# Mutations in a minibinder against bacterial histidinol-phosphatase

Target, histidinol-phosphatase: MTTSEISATVLAEVSRRLPLVLSAGKEAGQLTLRYFQQDNFTVEKKGDASPVTIADRSAEQLIRQRVAEHFPTDGIIGEEFGRTEGTSGFNWILDPIDGTKSFISGVPMYGTMVGVEFEGRSLAGLVYIPGLDEGVYASSGQGTFHFKGTSQPRRCFVSKKPQLSDGLFVTSQVDTFAKRGGQGAFEAVQKLAYITRTWGDCYGYMLVATGRAEVMIDPILNVWDAAAVQPIIEEAGGTFTDWNGVPTIHTGDAVATNGLVADEVLSITKRFPRTL

Starting binder: MKKKSRKERIKEIYDRAVAGEINYSEALAEAMGVFNSDPSEDDSGENTAFFRNEANAFKVFDALVDAAERRR

Nothing was tested at the bench, and all structures and changes in binding are computed predictions.

## Trial 1: F61->M

With F61->M applied, binding to the target was predicted to be greatly enhanced. In the binder's fourth helix, F61 had rested against S15, R16 and P19 of a target helix, and methionine touched the same residues. Elsewhere, binder Y24 gained contact with target A12 and Q142, while binder L28 lost target L22. Methionine is nonpolar like phenylalanine but slimmer and more flexible, so it may have fitted this surface more comfortably than a rigid ring. The variant became the reference, the design against which subsequent mutations were made and judged.

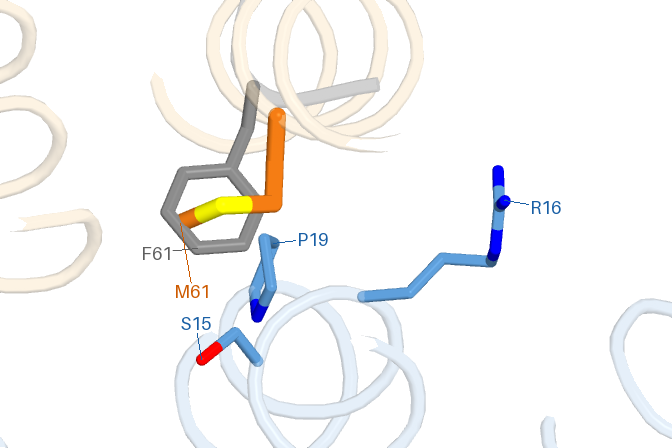
F61->M beside target S15, R16 and P19, with the old side chain in gray, the new one in orange and target residues in blue. In every panel, a dashed line is a polar contact in that particular model; the description keeps to bonds found in a majority of the models.

## Trial 2: L28->F, D42->G and V65->I

Together, L28->F, D42->G and V65->I likely disfavored complex formation. In the binder's second helix, L28 had lain against target L18 and P19, whereas phenylalanine met P19 and L22. In the fourth helix, isoleucine kept the contacts of V65 with target A12 and R16 and added S15. Loop position 42 had no lasting contact with the target in either form. Binder Y24 also drew away from target A12 and Q142, and binder M61 from target R16. The decline could not be assigned to any single mutation, and the reference was retained.

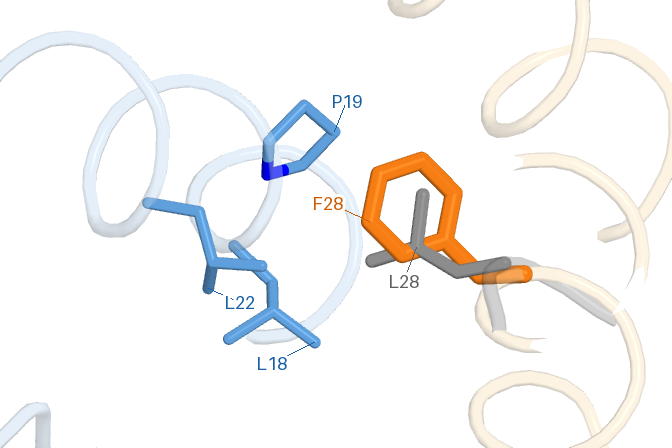
L28->F with target L18, P19 and L22.

## Trial 3: Y24->N, A57->D and M61->E

The variant carrying Y24->N, A57->D and M61->E fell far below the reference in predicted affinity. No reliable binding arrangement emerged, so only the old contacts could be read. Binder Y24 had covered target A12, S15 and Q142, A57 had grazed target P19, and M61 had lain across target S15, R16 and P19. Shrinking the tyrosine and placing carboxylates near a proline ring plausibly traded nonpolar packing for the cost of stripping water from charged groups, although the individual effects were not separable. The mutations were discarded.

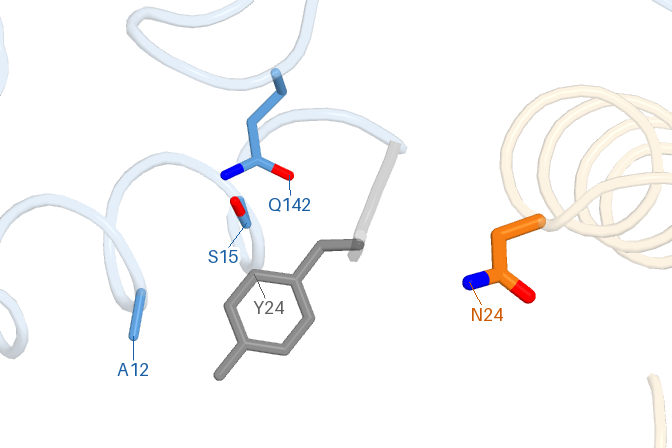
Y24->N near target A12, S15 and Q142, with the variant superimposed on the reference pose.

## Trial 4: M61->S

With M61->S applied, binding was presumably reduced. Serine still touched target P19 and formed a hydrogen bond to the backbone of target S15, but it gave up methionine's packing against S15 and R16. Binder Y24 again lost target A12 and Q142. A small polar side chain apparently could not make up for the lost coverage, even with a new hydrogen bond. Methionine stayed in the reference.

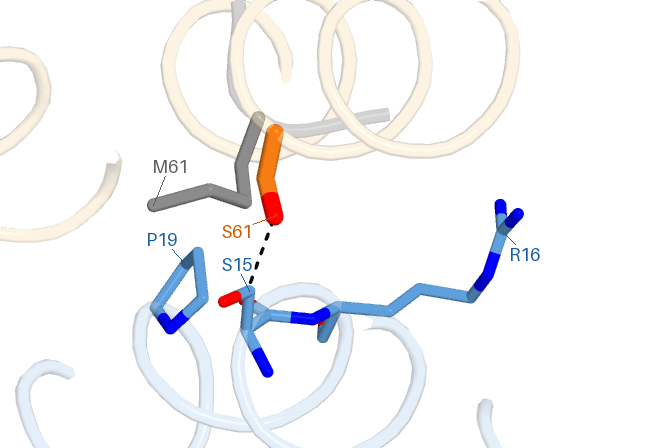
M61->S with target S15, R16 and P19.

## Trial 5: L28->F

On its own, L28->F likely left complex formation about unaffected. The ring once more exchanged target L18 for L22 while keeping P19, and contacts lapsed between binder E54 and target S23 and between binder M61 and target R16. One hydrophobic side chain seemed to substitute adequately for another here. This suggested that the decline in trial 2 involved D42->G, V65->I or the combination. The reference remained unchanged.

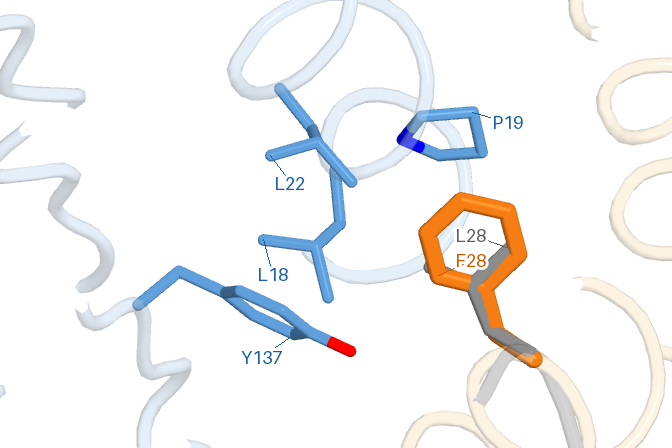
L28->F among target L18, P19, L22 and Y137.

## Trial 6: K7->F, D62->S and V65->I

In the variant with K7->F, D62->S and V65->I, predicted affinity increased relative to the reference. Position 7, in the binder's first helix, had no persistent target contact before or after. In the fourth helix, D62 had formed a salt bridge with target R16, whereas serine only brushed P19. V65 had touched target A12 and R16, and isoleucine lay along S15, R16 and P19.

Binder S25 gained hydrogen bonds with target Y137 and Q142, and binder L28 regained target L22, while binder Y24 lost A12 and Q142. Better nonpolar coverage may have outweighed the salt bridge, since exposed ion pairs often contribute little, but no mutation could be credited separately. All three entered the new reference.

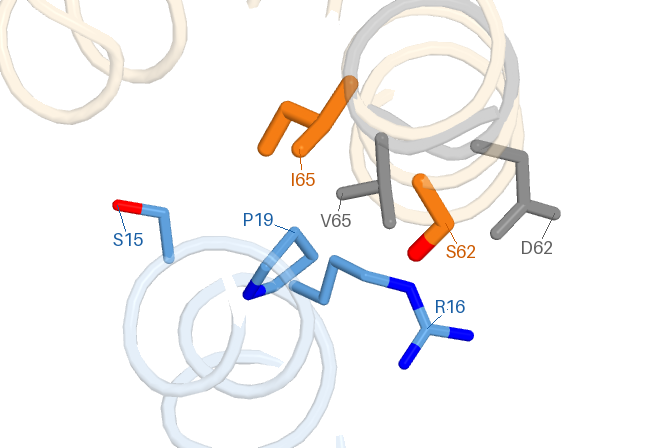
V65->I and D62->S beside target S15, R16 and P19, with the old binder superimposed on the new pose.

## Trial 7: L28->F

With L28->F applied to the updated reference, binding was presumably much reduced. Leucine had contacted target L18 and L22, and phenylalanine again settled on P19 and L22. Binder S25 and A29 lost backbone hydrogen bonds with target Y137, and S25 exchanged a hydrogen bond to target Q142 for one to S139. New contacts from binder Y24 to target Q142 and binder F58 to target L20 evidently did not compensate.

The same mutation had been neutral in trial 5, so its effect depended on the rest of the binder. The mutations of trial 6 may have seated the second helix in a way that left less room for a ring. Leucine was kept.

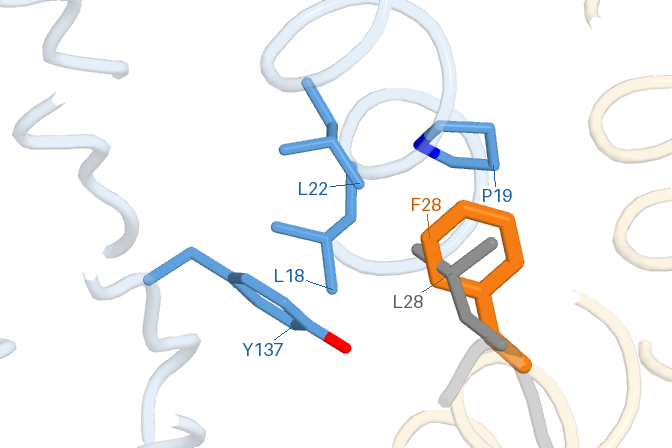
L28->F in the updated reference, with target L18, P19, L22 and Y137.

## Trial 8: G33->Q

G33->Q likely disfavored complex formation to a large degree. The glycine, in the binder's second helix, had only skimmed Q152 in a target loop, and the variant could not be placed with confidence. Glycine lets a helix approach a surface closely, so glutamine may have crowded the loop, though the sparse contacts did not establish this. The mutation was not adopted.

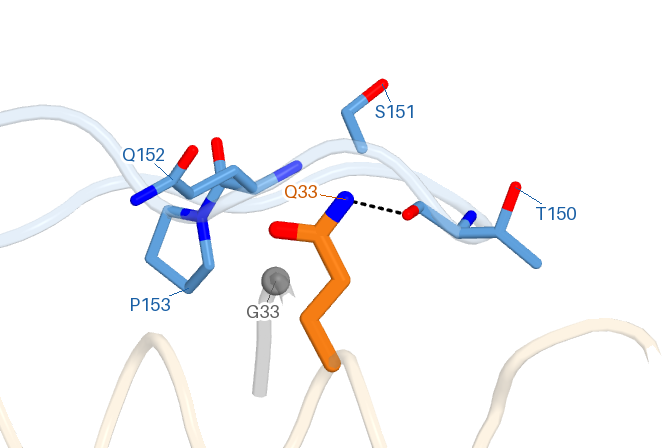
G33->Q beside target T150, S151, Q152 and P153.

## Trial 9: L28->V

For the L28->V variant, predicted affinity decreased relative to the reference. Leucine had packed against target L18 and L22, but valine made only glancing contact with L22 and Y137, and the binder shifted. Binder N23 lost its hold on target Q142, and binder S25 its backbone hydrogen bond with target Y137. Binder Y24, E30 and M32 picked up target Q142, Q152 and Y137, respectively. Valine was probably too short to fill the hydrophobic patch, and the reference stood.

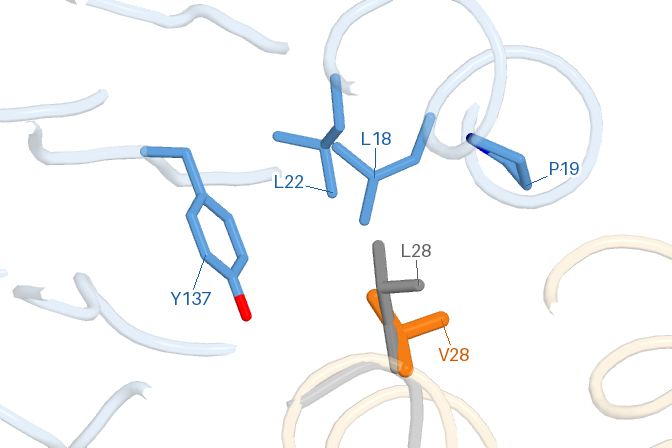
L28->V among target L18, P19, L22 and Y137.

## Trial 10: A31->N

With A31->N applied, binding was presumably enhanced. Neither residue at this position in the second helix made sustained contact with the target, and the only gain was between binder M61 and target P19. The contacts did not explain the improvement well, and any effect was probably indirect. The variant became the reference.

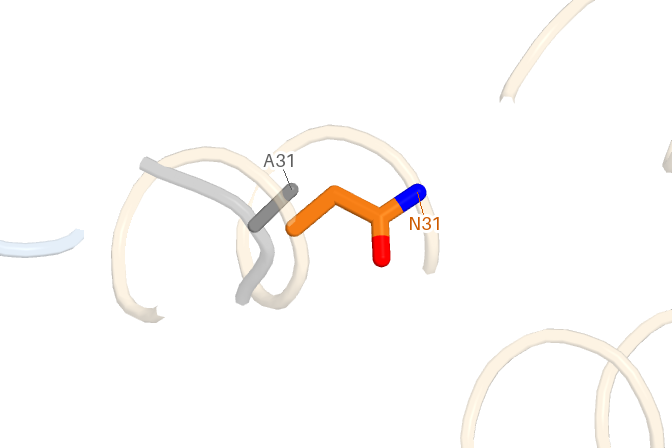
A31->N, with no target residue near enough to be drawn.

## Trial 11: E26->W, L28->G and I65->T

The combination of E26->W, L28->G and I65->T likely disfavored complex formation strongly. Binder E26 had rested on target F145 and paired with target R155, L28 had covered target L18, P19 and L22, and I65 had met target S15 and R16. The variant had no dependable pose. Tryptophan removed a complementary charge, glycine removed a hydrophobic side chain and could loosen the helix, and threonine was smaller and more polar than isoleucine. Any of these might have contributed, and none was kept.

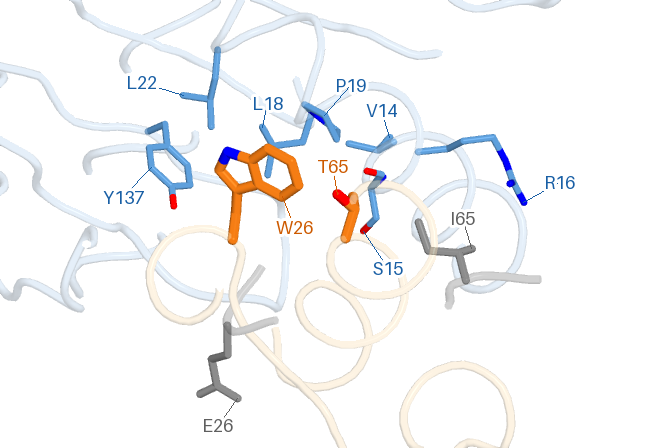
E26->W and I65->T superimposed on the reference pose, with target residues including S15, R16, L18 and P19.

## Trial 12: L28->K

The L28->K variant showed a large drop in predicted affinity relative to the reference, and its position on the target was uncertain. Leucine had been lodged against target L18, P19 and L22. Lysine had ample length, but its charged tip would find no partner among those nonpolar side chains, which probably made burial costly. The reference was retained.

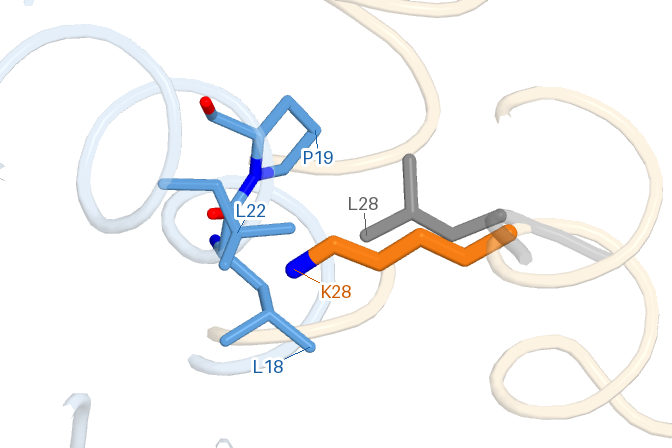
L28->K superimposed on the reference pose, beside target L18, P19 and L22.

## Trial 13: N23->L

With N23->L applied, binding was presumably much reduced. Binder N23, in the loop before the second helix, had both touched target Q142 and hydrogen-bonded to its backbone. Leucine, similar in size, kept the touch but could not form the bond. Binder S25 also lost a hydrogen bond to Q142, although binder Y24 gained one through its backbone. The polar amide therefore seemed to matter more than bulk, and asparagine was kept.

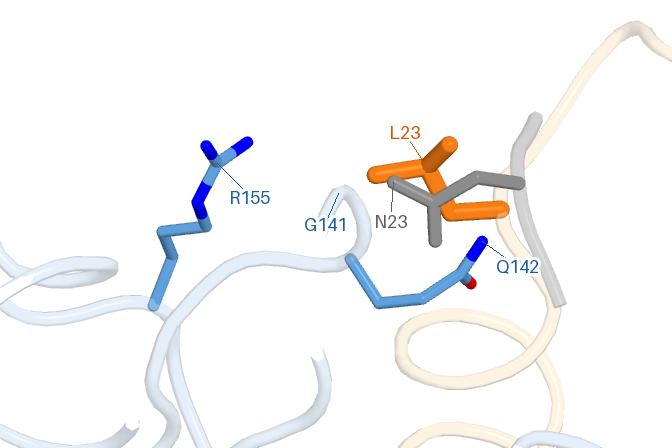
N23->L with target G141, Q142 and R155.

## Trial 14: N23->S, E26->T and E54->N

Together, N23->S, E26->T and E54->N likely disfavored complex formation greatly, and no trustworthy pose was obtained. Binder N23 had been bonded to the backbone of target Q142, and E26 had engaged target F145 and R155. Binder E54, in the fourth helix, had formed a hydrogen bond with target S23 and a salt bridge with target R66. The replacements were polar but shorter and uncharged, suggesting that reach or charge mattered, though at which position remained unresolved. The reference was unchanged.

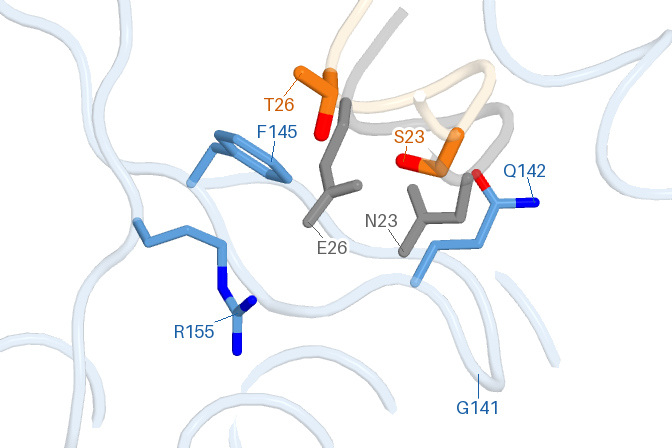
N23->S and E26->T with target G141, Q142, F145 and R155.

## The resulting design and what the target favors

The best design was the reference from trial 10, which carried K7->F, A31->N, F61->M, D62->S and V65->I. It had a confidently modelled interface and was predicted to bind far better than the starting binder.

Final binder: MKKKSRFERIKEIYDRAVAGEINYSEALAENMGVFNSDPSEDDSGENTAFFRNEANAFKVMSALIDAAERRR

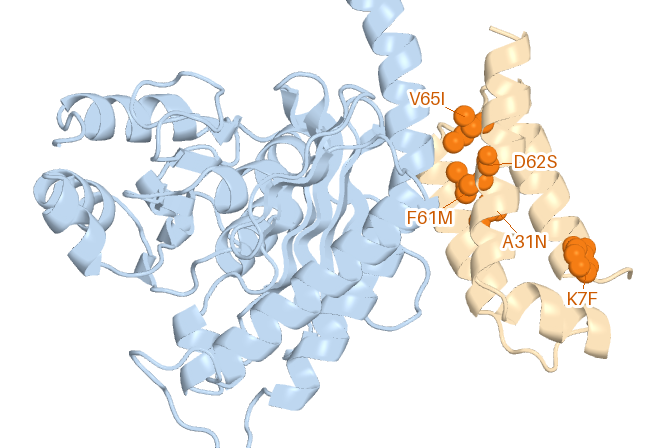
The final complex, with the target in pale blue, the binder in pale orange and the side chains that differ from the start as orange spheres.

The predictions favored well-fitted nonpolar side chains over the target helix running from A12 to S23. At binder position 28, against target L18, P19 and L22, leucine suited best: valine seemed too short, lysine too polar, and phenylalanine tolerable only in the earlier background. At binder position 61, over target P19, flexible methionine was preferred to both phenylalanine and serine. Binder Y24, F58 and I65 extended this surface, while binder A29 and M32 met target P153, though none was tested alone.

Around that core, the predictions favored polar groups with specific partners. The clearest was binder N23, bonded to the backbone of target Q142 and supported by binder S25. Acidic binder residues E26, E54 and D66 paired with target R155, R66 and R16, respectively, although their separate contributions were not established, and the salt bridge from binder D62 was lost in an improved design. The predictions argued against placing charge on the hydrophobic patch, removing the amide at binder position 23, or putting a long side chain in place of binder G33.